# A nanobody against an AraC family regulator

The target is an AraC family transcriptional regulator from Pseudomonas sp. v388, or possibly one domain of it.

Target sequence: MMNSITRPLSISQVAQGCSLSRSHFSRAFKKNTGYSPQDWFLHAKIERSKQLLESGMPITQVSLECGFADQSHFTRTFTRKTGQSPMAWRRAQIRD

Starting nanobody, numbered sequentially along the chain: EVQLVESGGGLVQAGGSLRLSCVASGITISNNIMAWYRQPPGNERDWVATIRRDLTYYADSVKGRFTVSRDNAKNTLYLQMNSLEPEDTATYYCWDSNNRIWGQGTLVTVSS

A model of the two together, with the target as the first chain:
Amino acid sequence: MMNSITRPLSISQVAQGCSLSRSHFSRAFKKNTGYSPQDWFLHAKIERSKQLLESGMPITQVSLECGFADQSHFTRTFTRKTGQSPMAWRRAQIRD
Amino acid sequence: EVQLVESGGGLVQAGGSLRLSCVASGITISNNIMAWYRQPPGNERDWVATIRRDLTYYADSVKGRFTVSRDNAKNTLYLQMNSLEPEDTATYYCWDSNNRIWGQGTLVTVSS
Repeated sequence: MMNSITRPLSISQVAQGCSLSRSHFSRAFKKNTGYSPQDWFLHAKIERSKQLLESGMPITQVSLECGFADQSHFTRTFTRKTGQSPMAWRRAQIRD
Repeated sequence: EVQLVESGGGLVQAGGSLRLSCVASGITISNNIMAWYRQPPGNERDWVATIRRDLTYYADSVKGRFTVSRDNAKNTLYLQMNSLEPEDTATYYCWDSNNRIWGQGTLVTVSS
């Protein structure tokens, strides 16, 4: 499951592989990790995107590599989760 | 003392190859997110490539020609540059994004 963070693999696919209902899997997952599966995948995407931004990768490429539908959705989600736009984040982490 | 030291730059003809090295001392880079940048003369520093765990990422202008890698035993980051073009002329810098440290740079000049 962890190896699928960067690939398009749905919670339904993971739950089916474990022979569980979606509801049962979600509750068990949240109990064990503190996150719903959807929240956990989003958190992982955002953490990966922070890492790629900090390395200098352009924002359009980061959104693609992290599996966001488009740059606008990435920007809104990243800003909501971190309090900063992707551009501001990258600039703050990379100094001359 | 913590530092990154690039080497392997030089003068090469178009179509040629170079391998750049970035040796880290005072830190271990094996788990770090490392990048190569380049600064063409009179221009801003541009991102070239990133390595994160076993995944590698490239700027469109170098994809298919450049390969980033690392040797954890030697605490060294590499950039293999093939099919070099005059537009690749720049000072190349190693960047450790975890520790936010730049190397000193190594000059690559590609002549026609």

Every structure and binding outcome here is computed rather than measured.

## CDR3 and CDR2 along the target helix

Round 1 changes W to S at position 95, in CDR3. Carrying this mutation, the nanobody is predicted to bind far more weakly than the starting design, our current lead. W95 rests against the target's S55 and I94 and hydrogen bonds to the backbone of E54. With serine, no reliable bound arrangement emerges, probably because so small a side chain cannot replace the broad indole ring.

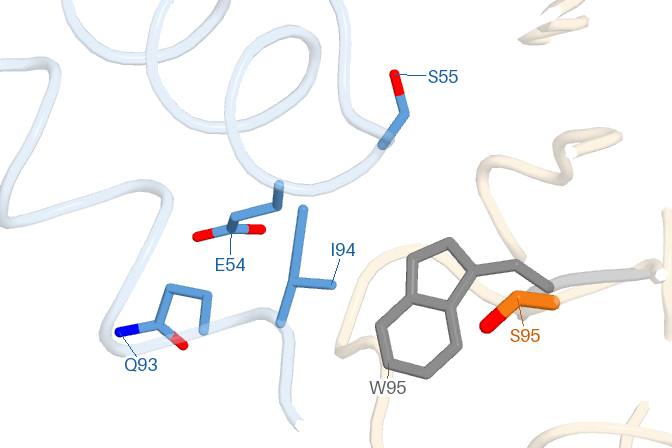
W to S at position 95, overlaid on the earlier pose near target E54, S55, Q93 and I94, with the old side chain gray, the new one orange and target residues blue. These views use one predicted model apiece and draw its polar contacts as dashes; the description keeps to bonds found in a majority of the models.

Round 2 tries R to K at position 52, in CDR2. The predicted effect on binding is unfavorable. R52 hydrogen bonds to the target's Q51 and lies against both Q51 and R48, despite sharing R48's positive charge. The lysine variant has no dependable placement. Lysine keeps the charge but may lack the geometry for the bond to Q51.

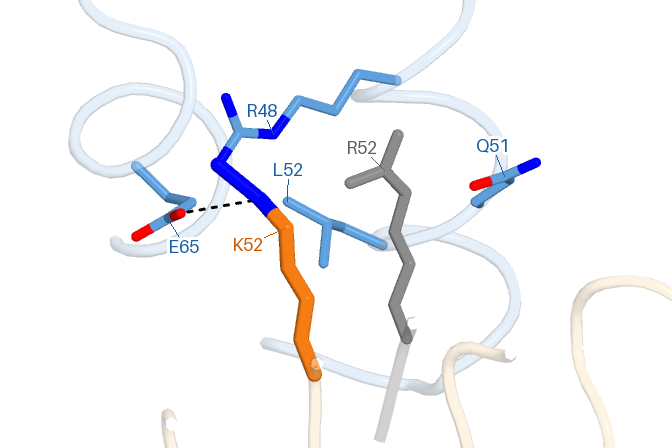
R to K at position 52, with target R48, Q51, L52 and E65.

Round 3 swaps S to T at position 97, in CDR3. Following this mutation, predicted binding improves, and the variant becomes the current lead. Serine touches the target's E54, while threonine reaches S55 as well, so its added methyl group plausibly fills a little space along the helix. The gain comes even though the binder's W102 loses its hydrogen bond to the backbone of target R95.

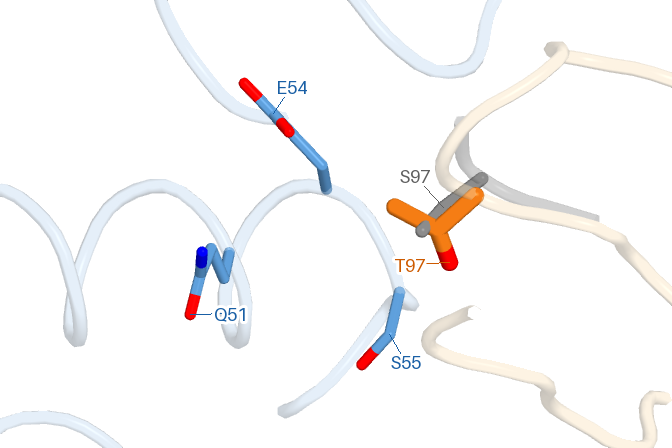
S to T at position 97, with target Q51, E54 and S55.

Round 4 tests R to Q at position 52. Predicted binding strength is about level with the current lead, which stays. Glutamine gives up the contact with target R48, sheds the like charge and keeps the hydrogen bond to Q51. Taken with the lysine result, this suggests that the bond matters more than a positive charge.

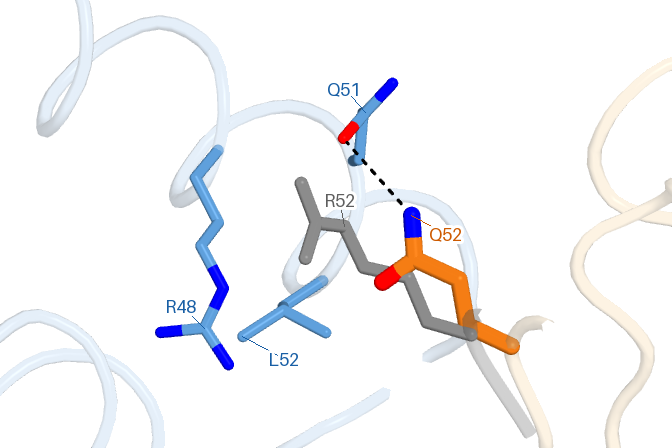
R to Q at position 52, with target R48, Q51 and L52.

Round 5 changes T to E at position 50, in CDR2. With glutamate here, the nanobody is expected to be a much weaker binder than the current lead. T50 nestles against the target's S55 and hydrogen bonds to it, whereas the variant finds no convincing way to dock. A longer, charged side chain is probably hard to fit into such close quarters.

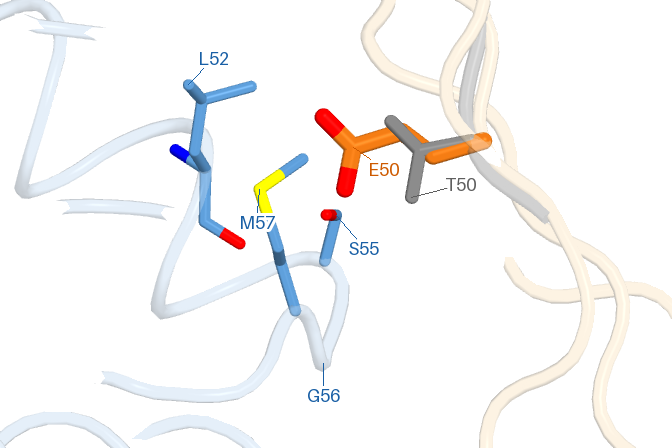
T to E at position 50, overlaid on the earlier pose near target L52, S55, G56 and M57.

## Around the target's R48, E54 and S55, and out to CDR1

Round 6 tries L to E at position 55, in CDR2. The computed effect on binding is favorable, and this variant takes over as the current lead. The binder's leucine only grazes target R48, while glutamate forms a salt bridge with it. W102 also regains its bond to the backbone of target R95. An acidic group is a natural neighbor for arginine, though this round alone cannot separate gaining a charge from losing a greasy side chain.

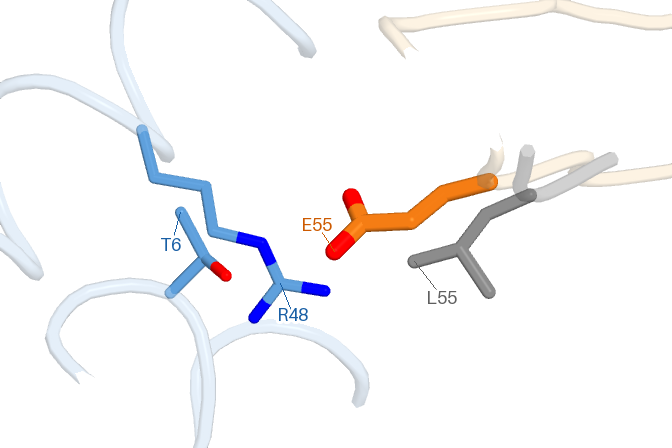
L to E at position 55, with target T6 and R48.

Round 7 swaps T to H at position 97. After this mutation, predicted binding drops sharply. Threonine fits against the target's E54 and S55, but with histidine the complex cannot be placed with confidence. The space that takes a methyl group may be too shallow for a ring.

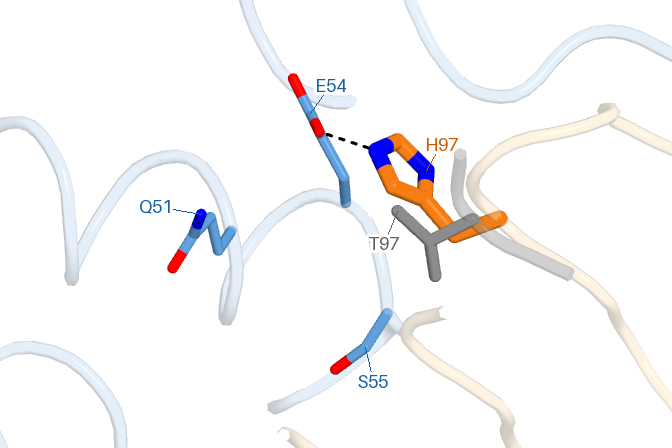
T to H at position 97, with target Q51, E54 and S55.

Round 8 tests T to I at position 28, in CDR1. Modelled binding strength is much the same as for the current lead, so the mutation is not kept. Neither side chain makes lasting contact with the target, which likely leaves the extra hydrophobic surface with nothing to do.

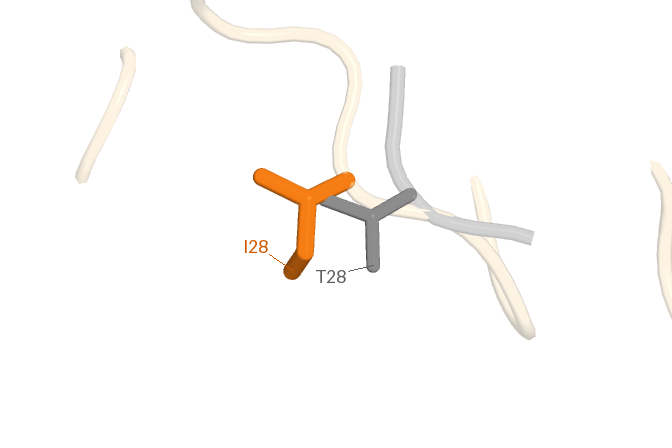
T to I at position 28, with no target residue near enough to draw.

Round 9 changes T to S at position 50. Carrying serine, the nanobody is predicted to bind more weakly than the current lead. The hydrogen bond to target S55 survives, but the snug contact with that residue goes. Threonine's methyl group appears to contribute alongside its hydroxyl.

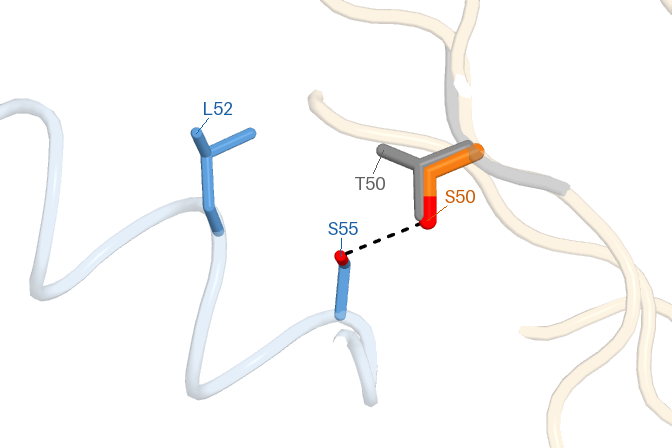
T to S at position 50, with target L52 and S55.

Round 10 tries E to D at position 55. The prediction shows essentially no effect on binding, and the lead keeps its glutamate. The shorter aspartate merely brushes target R48 and forms no salt bridge. W102's bond to the backbone of target R95 also disappears, so neither interaction looks essential.

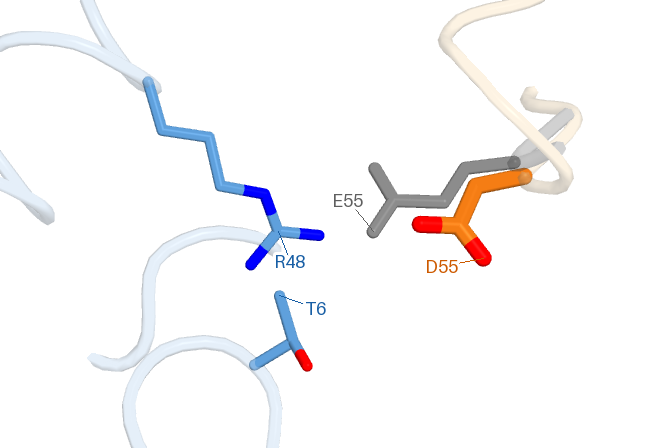
E to D at position 55, with target T6 and R48.

Round 11 swaps E to T at position 55. Following this mutation, predicted binding is about unchanged, and the current lead stays. Threonine has no charge and makes no persistent target contact, yet it matches glutamate with its salt bridge to R48. The gain in round 6 may therefore owe more to replacing leucine with something polar than to pairing charges.

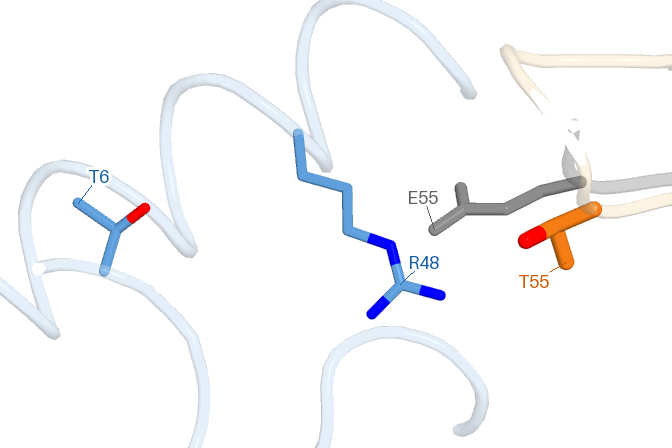
E to T at position 55, with target T6 and R48.

Round 12 tests A to G at position 35, in CDR1. Predicted binding strength falls far below that of the current lead. Alanine's methyl group touches target S55, and glycine loses that contact, although the binder's R52 now leans on target Q51. Removing the methyl could leave a cavity, and glycine may also loosen the nanobody's backbone.

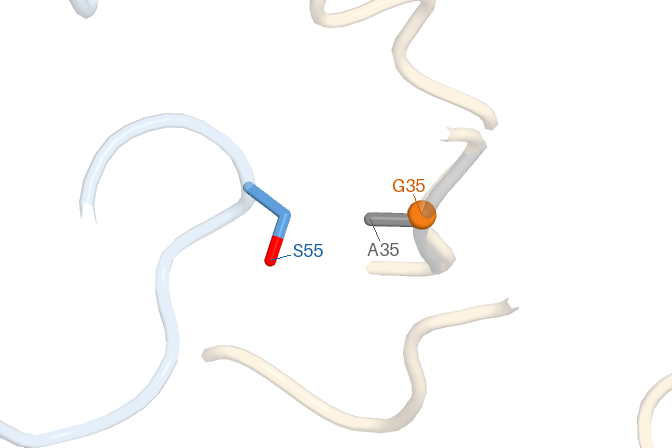
A to G at position 35, with target S55.

## The target's C-terminal end and the CDR2 side

Round 13 changes R to Q at position 100, in CDR3. With this mutation, the nanobody is expected to bind much more weakly than the current lead. R100 hydrogen bonds to the target's Q93, while the glutamine variant yields no trustworthy complex. Glutamine can form hydrogen bonds too, so the missing ingredient may be arginine's reach or charge.

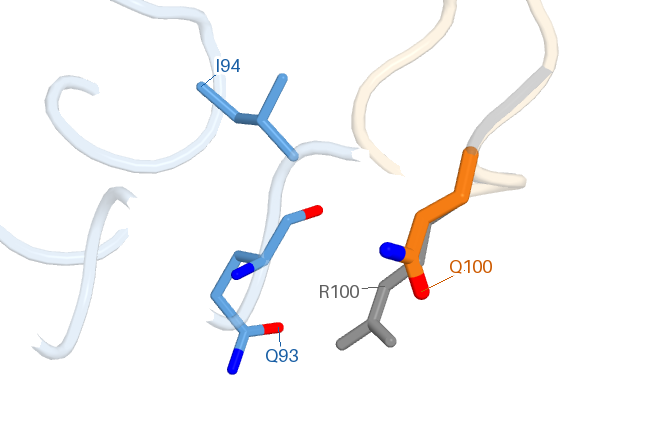
R to Q at position 100, overlaid on the earlier pose near target Q93 and I94.

Round 14 tries Y to V at position 57, in CDR2. The predicted effect on binding is strongly unfavorable. The binder's tyrosine lies across target L52, M57 and E65 and hydrogen bonds to R48. Valine still meets M57 and E65 and picks up Q61, but loses L52 and R48. A new bond from the binder's R100 to the backbone of target Q93 does not compensate. This patch seems to need a long aromatic side chain with a polar tip.

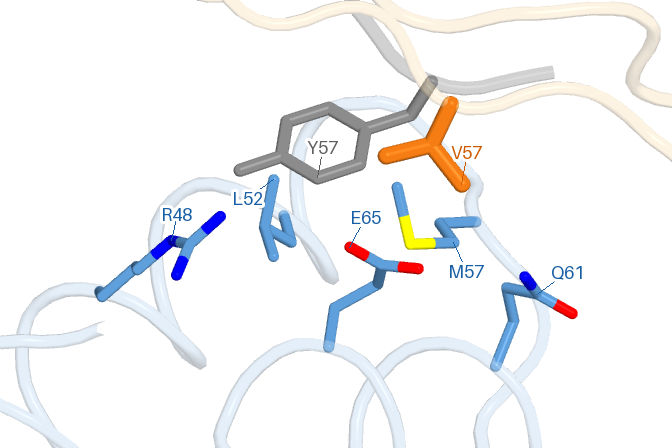
Y to V at position 57, with target R48, L52, M57, Q61 and E65.

Round 15 swaps R to N at position 100. Following this mutation, predicted binding is greatly reduced. In place of arginine's bond to target Q93, there is again no well-defined bound arrangement. Asparagine is neutral and even shorter than glutamine, so both results fit a need for length, positive charge or both.

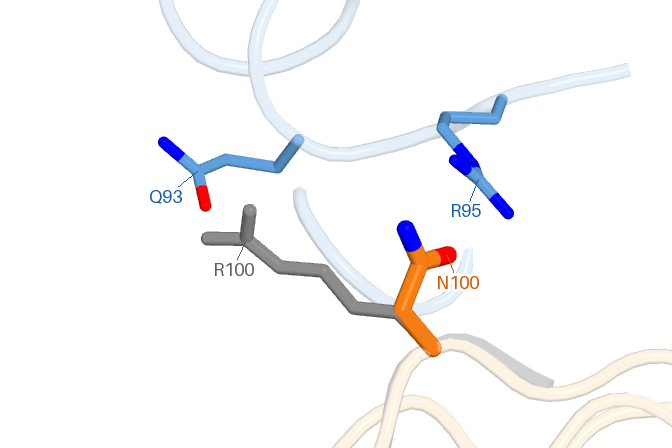
R to N at position 100, overlaid on the earlier pose near target Q93 and R95.

Round 16 tests R to Q at position 53, in CDR2. Computed binding strength is on a par with the current lead, which remains in place. Arginine only skims the target's T6, and glutamine makes no consistent contact. The position appears too peripheral for this change to matter.

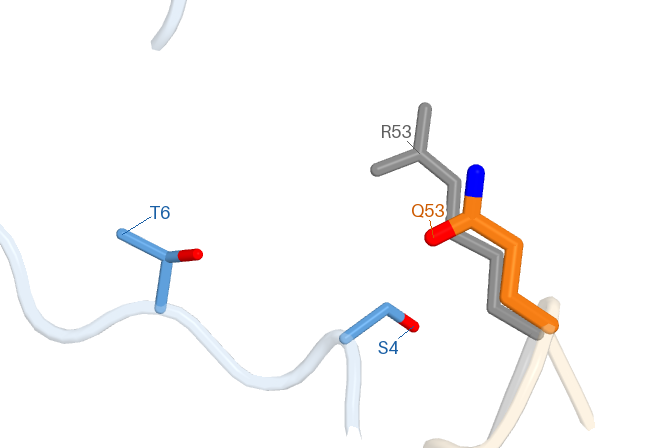
R to Q at position 53, with target S4 and T6.

## Facing the target's Q51 and S55

Round 17 changes I to S at position 33, in CDR1. Carrying serine, the nanobody is predicted to be a far weaker binder than the current lead. Isoleucine presses against the target's Q51, whereas serine makes only glancing contact with Q51 and S55. Glutamine has a nonpolar stem beneath its polar tip, and a small hydroxyl side chain probably covers it poorly.

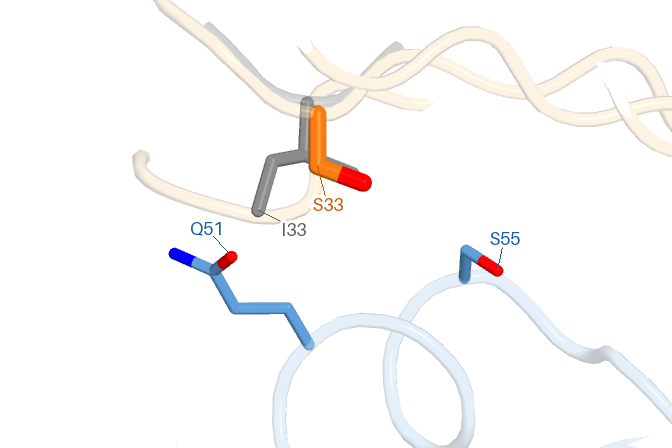
I to S at position 33, with target Q51 and S55.

Round 18 tries I to V at position 33. The modelled effect on binding is favorable, making this the current lead. Valine sits against target Q51 just as isoleucine does, so the contacts do not explain the gain. It keeps the branched, hydrophobic character that serine lacks, and being one carbon smaller than isoleucine may ease the fit.

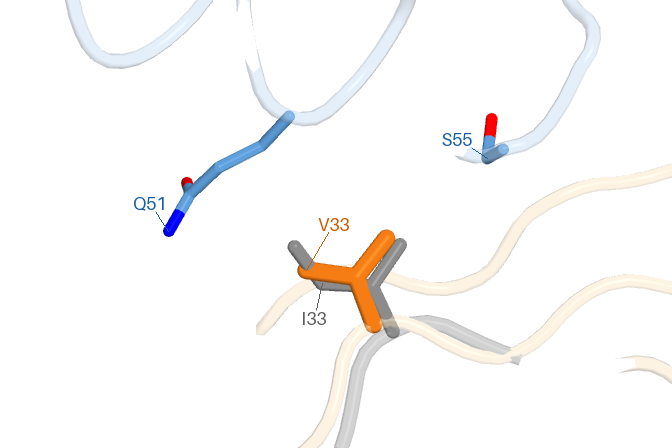
I to V at position 33, with target Q51 and S55.

Round 19 swaps T to M at position 50. After this mutation, predicted binding is much weaker than for the current lead. Methionine touches target L52 as well as S55, but cannot make threonine's hydrogen bond to S55. The binder's W47 gains hydrogen bonds to S55 and its backbone, without rescuing the result. Together with the glutamate and serine variants, this points to a site that suits both threonine's size and its hydroxyl.

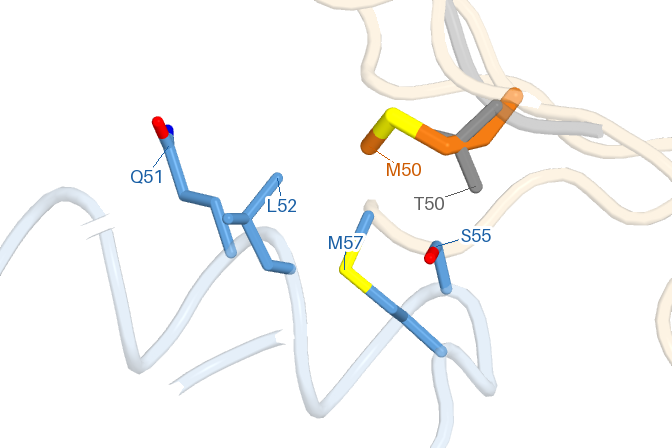
T to M at position 50, with target Q51, L52, S55 and M57.

## The whole interface

The best design is the one from round 18, which carries S to T at position 97, L to E at position 55 and I to V at position 33. It is predicted to bind far better than the starting nanobody, with moderate confidence in the modelled interface.

Final sequence: EVQLVESGGGLVQAGGSLRLSCVASGITISNNVMAWYRQPPGNERDWVATIRRDETYYADSVKGRFTVSRDNAKNTLYLQMNSLEPEDTATYYCWDTNNRIWGQGTLVTVSS

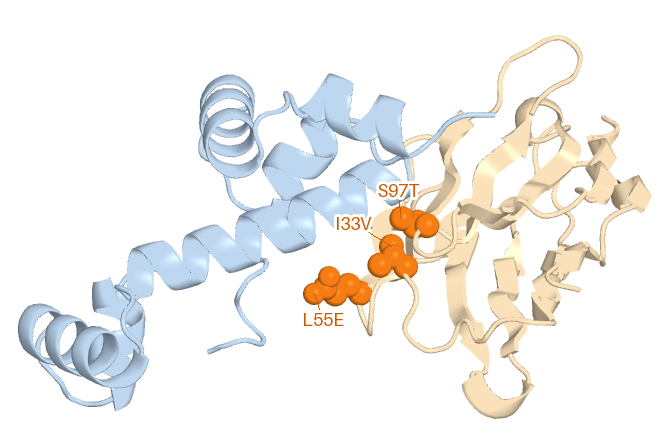
The final complex, with the target pale blue, the binder pale orange and the side chains that differ from the start shown as orange spheres.

## What this target wants

The predictions favor a close fit around the target's helix from R48 to S55. Target S55 is the hub, surrounded by the binder's A35, Y37, T50, W95 and T97. The preferred side chains are alanine at 35, threonine at 50 and 97, and a large tryptophan at 95. Opposite target Q51, position 33 does best with a compact hydrophobic residue, valine, while position 52 accepts arginine or glutamine as a hydrogen bond partner.

On the CDR2 side, the predictions favor tyrosine at 57, spanning target R48, L52, M57 and E65, and a polar residue at 55, where glutamate, aspartate and threonine fare alike. Arginine is preferred at 100, although its bond to target Q93 is not evident in the final model. The framework takes part too: W47 covers the target from G56 to P58 along with Q61, and R45 and W102 engage target D96. None of these framework residues is mutated here, so their importance is untested.

The changes to avoid, according to the predictions, are longer or bulkier side chains at 50 and 97, lysine at 52, short neutral amides at 100, and stripping away the nonpolar contact at 33, 35, 50, 57 or 95. The mutations tried at peripheral positions 28 and 53 make little predicted difference, while near target Q51 and S55 a single methyl group can change the outcome.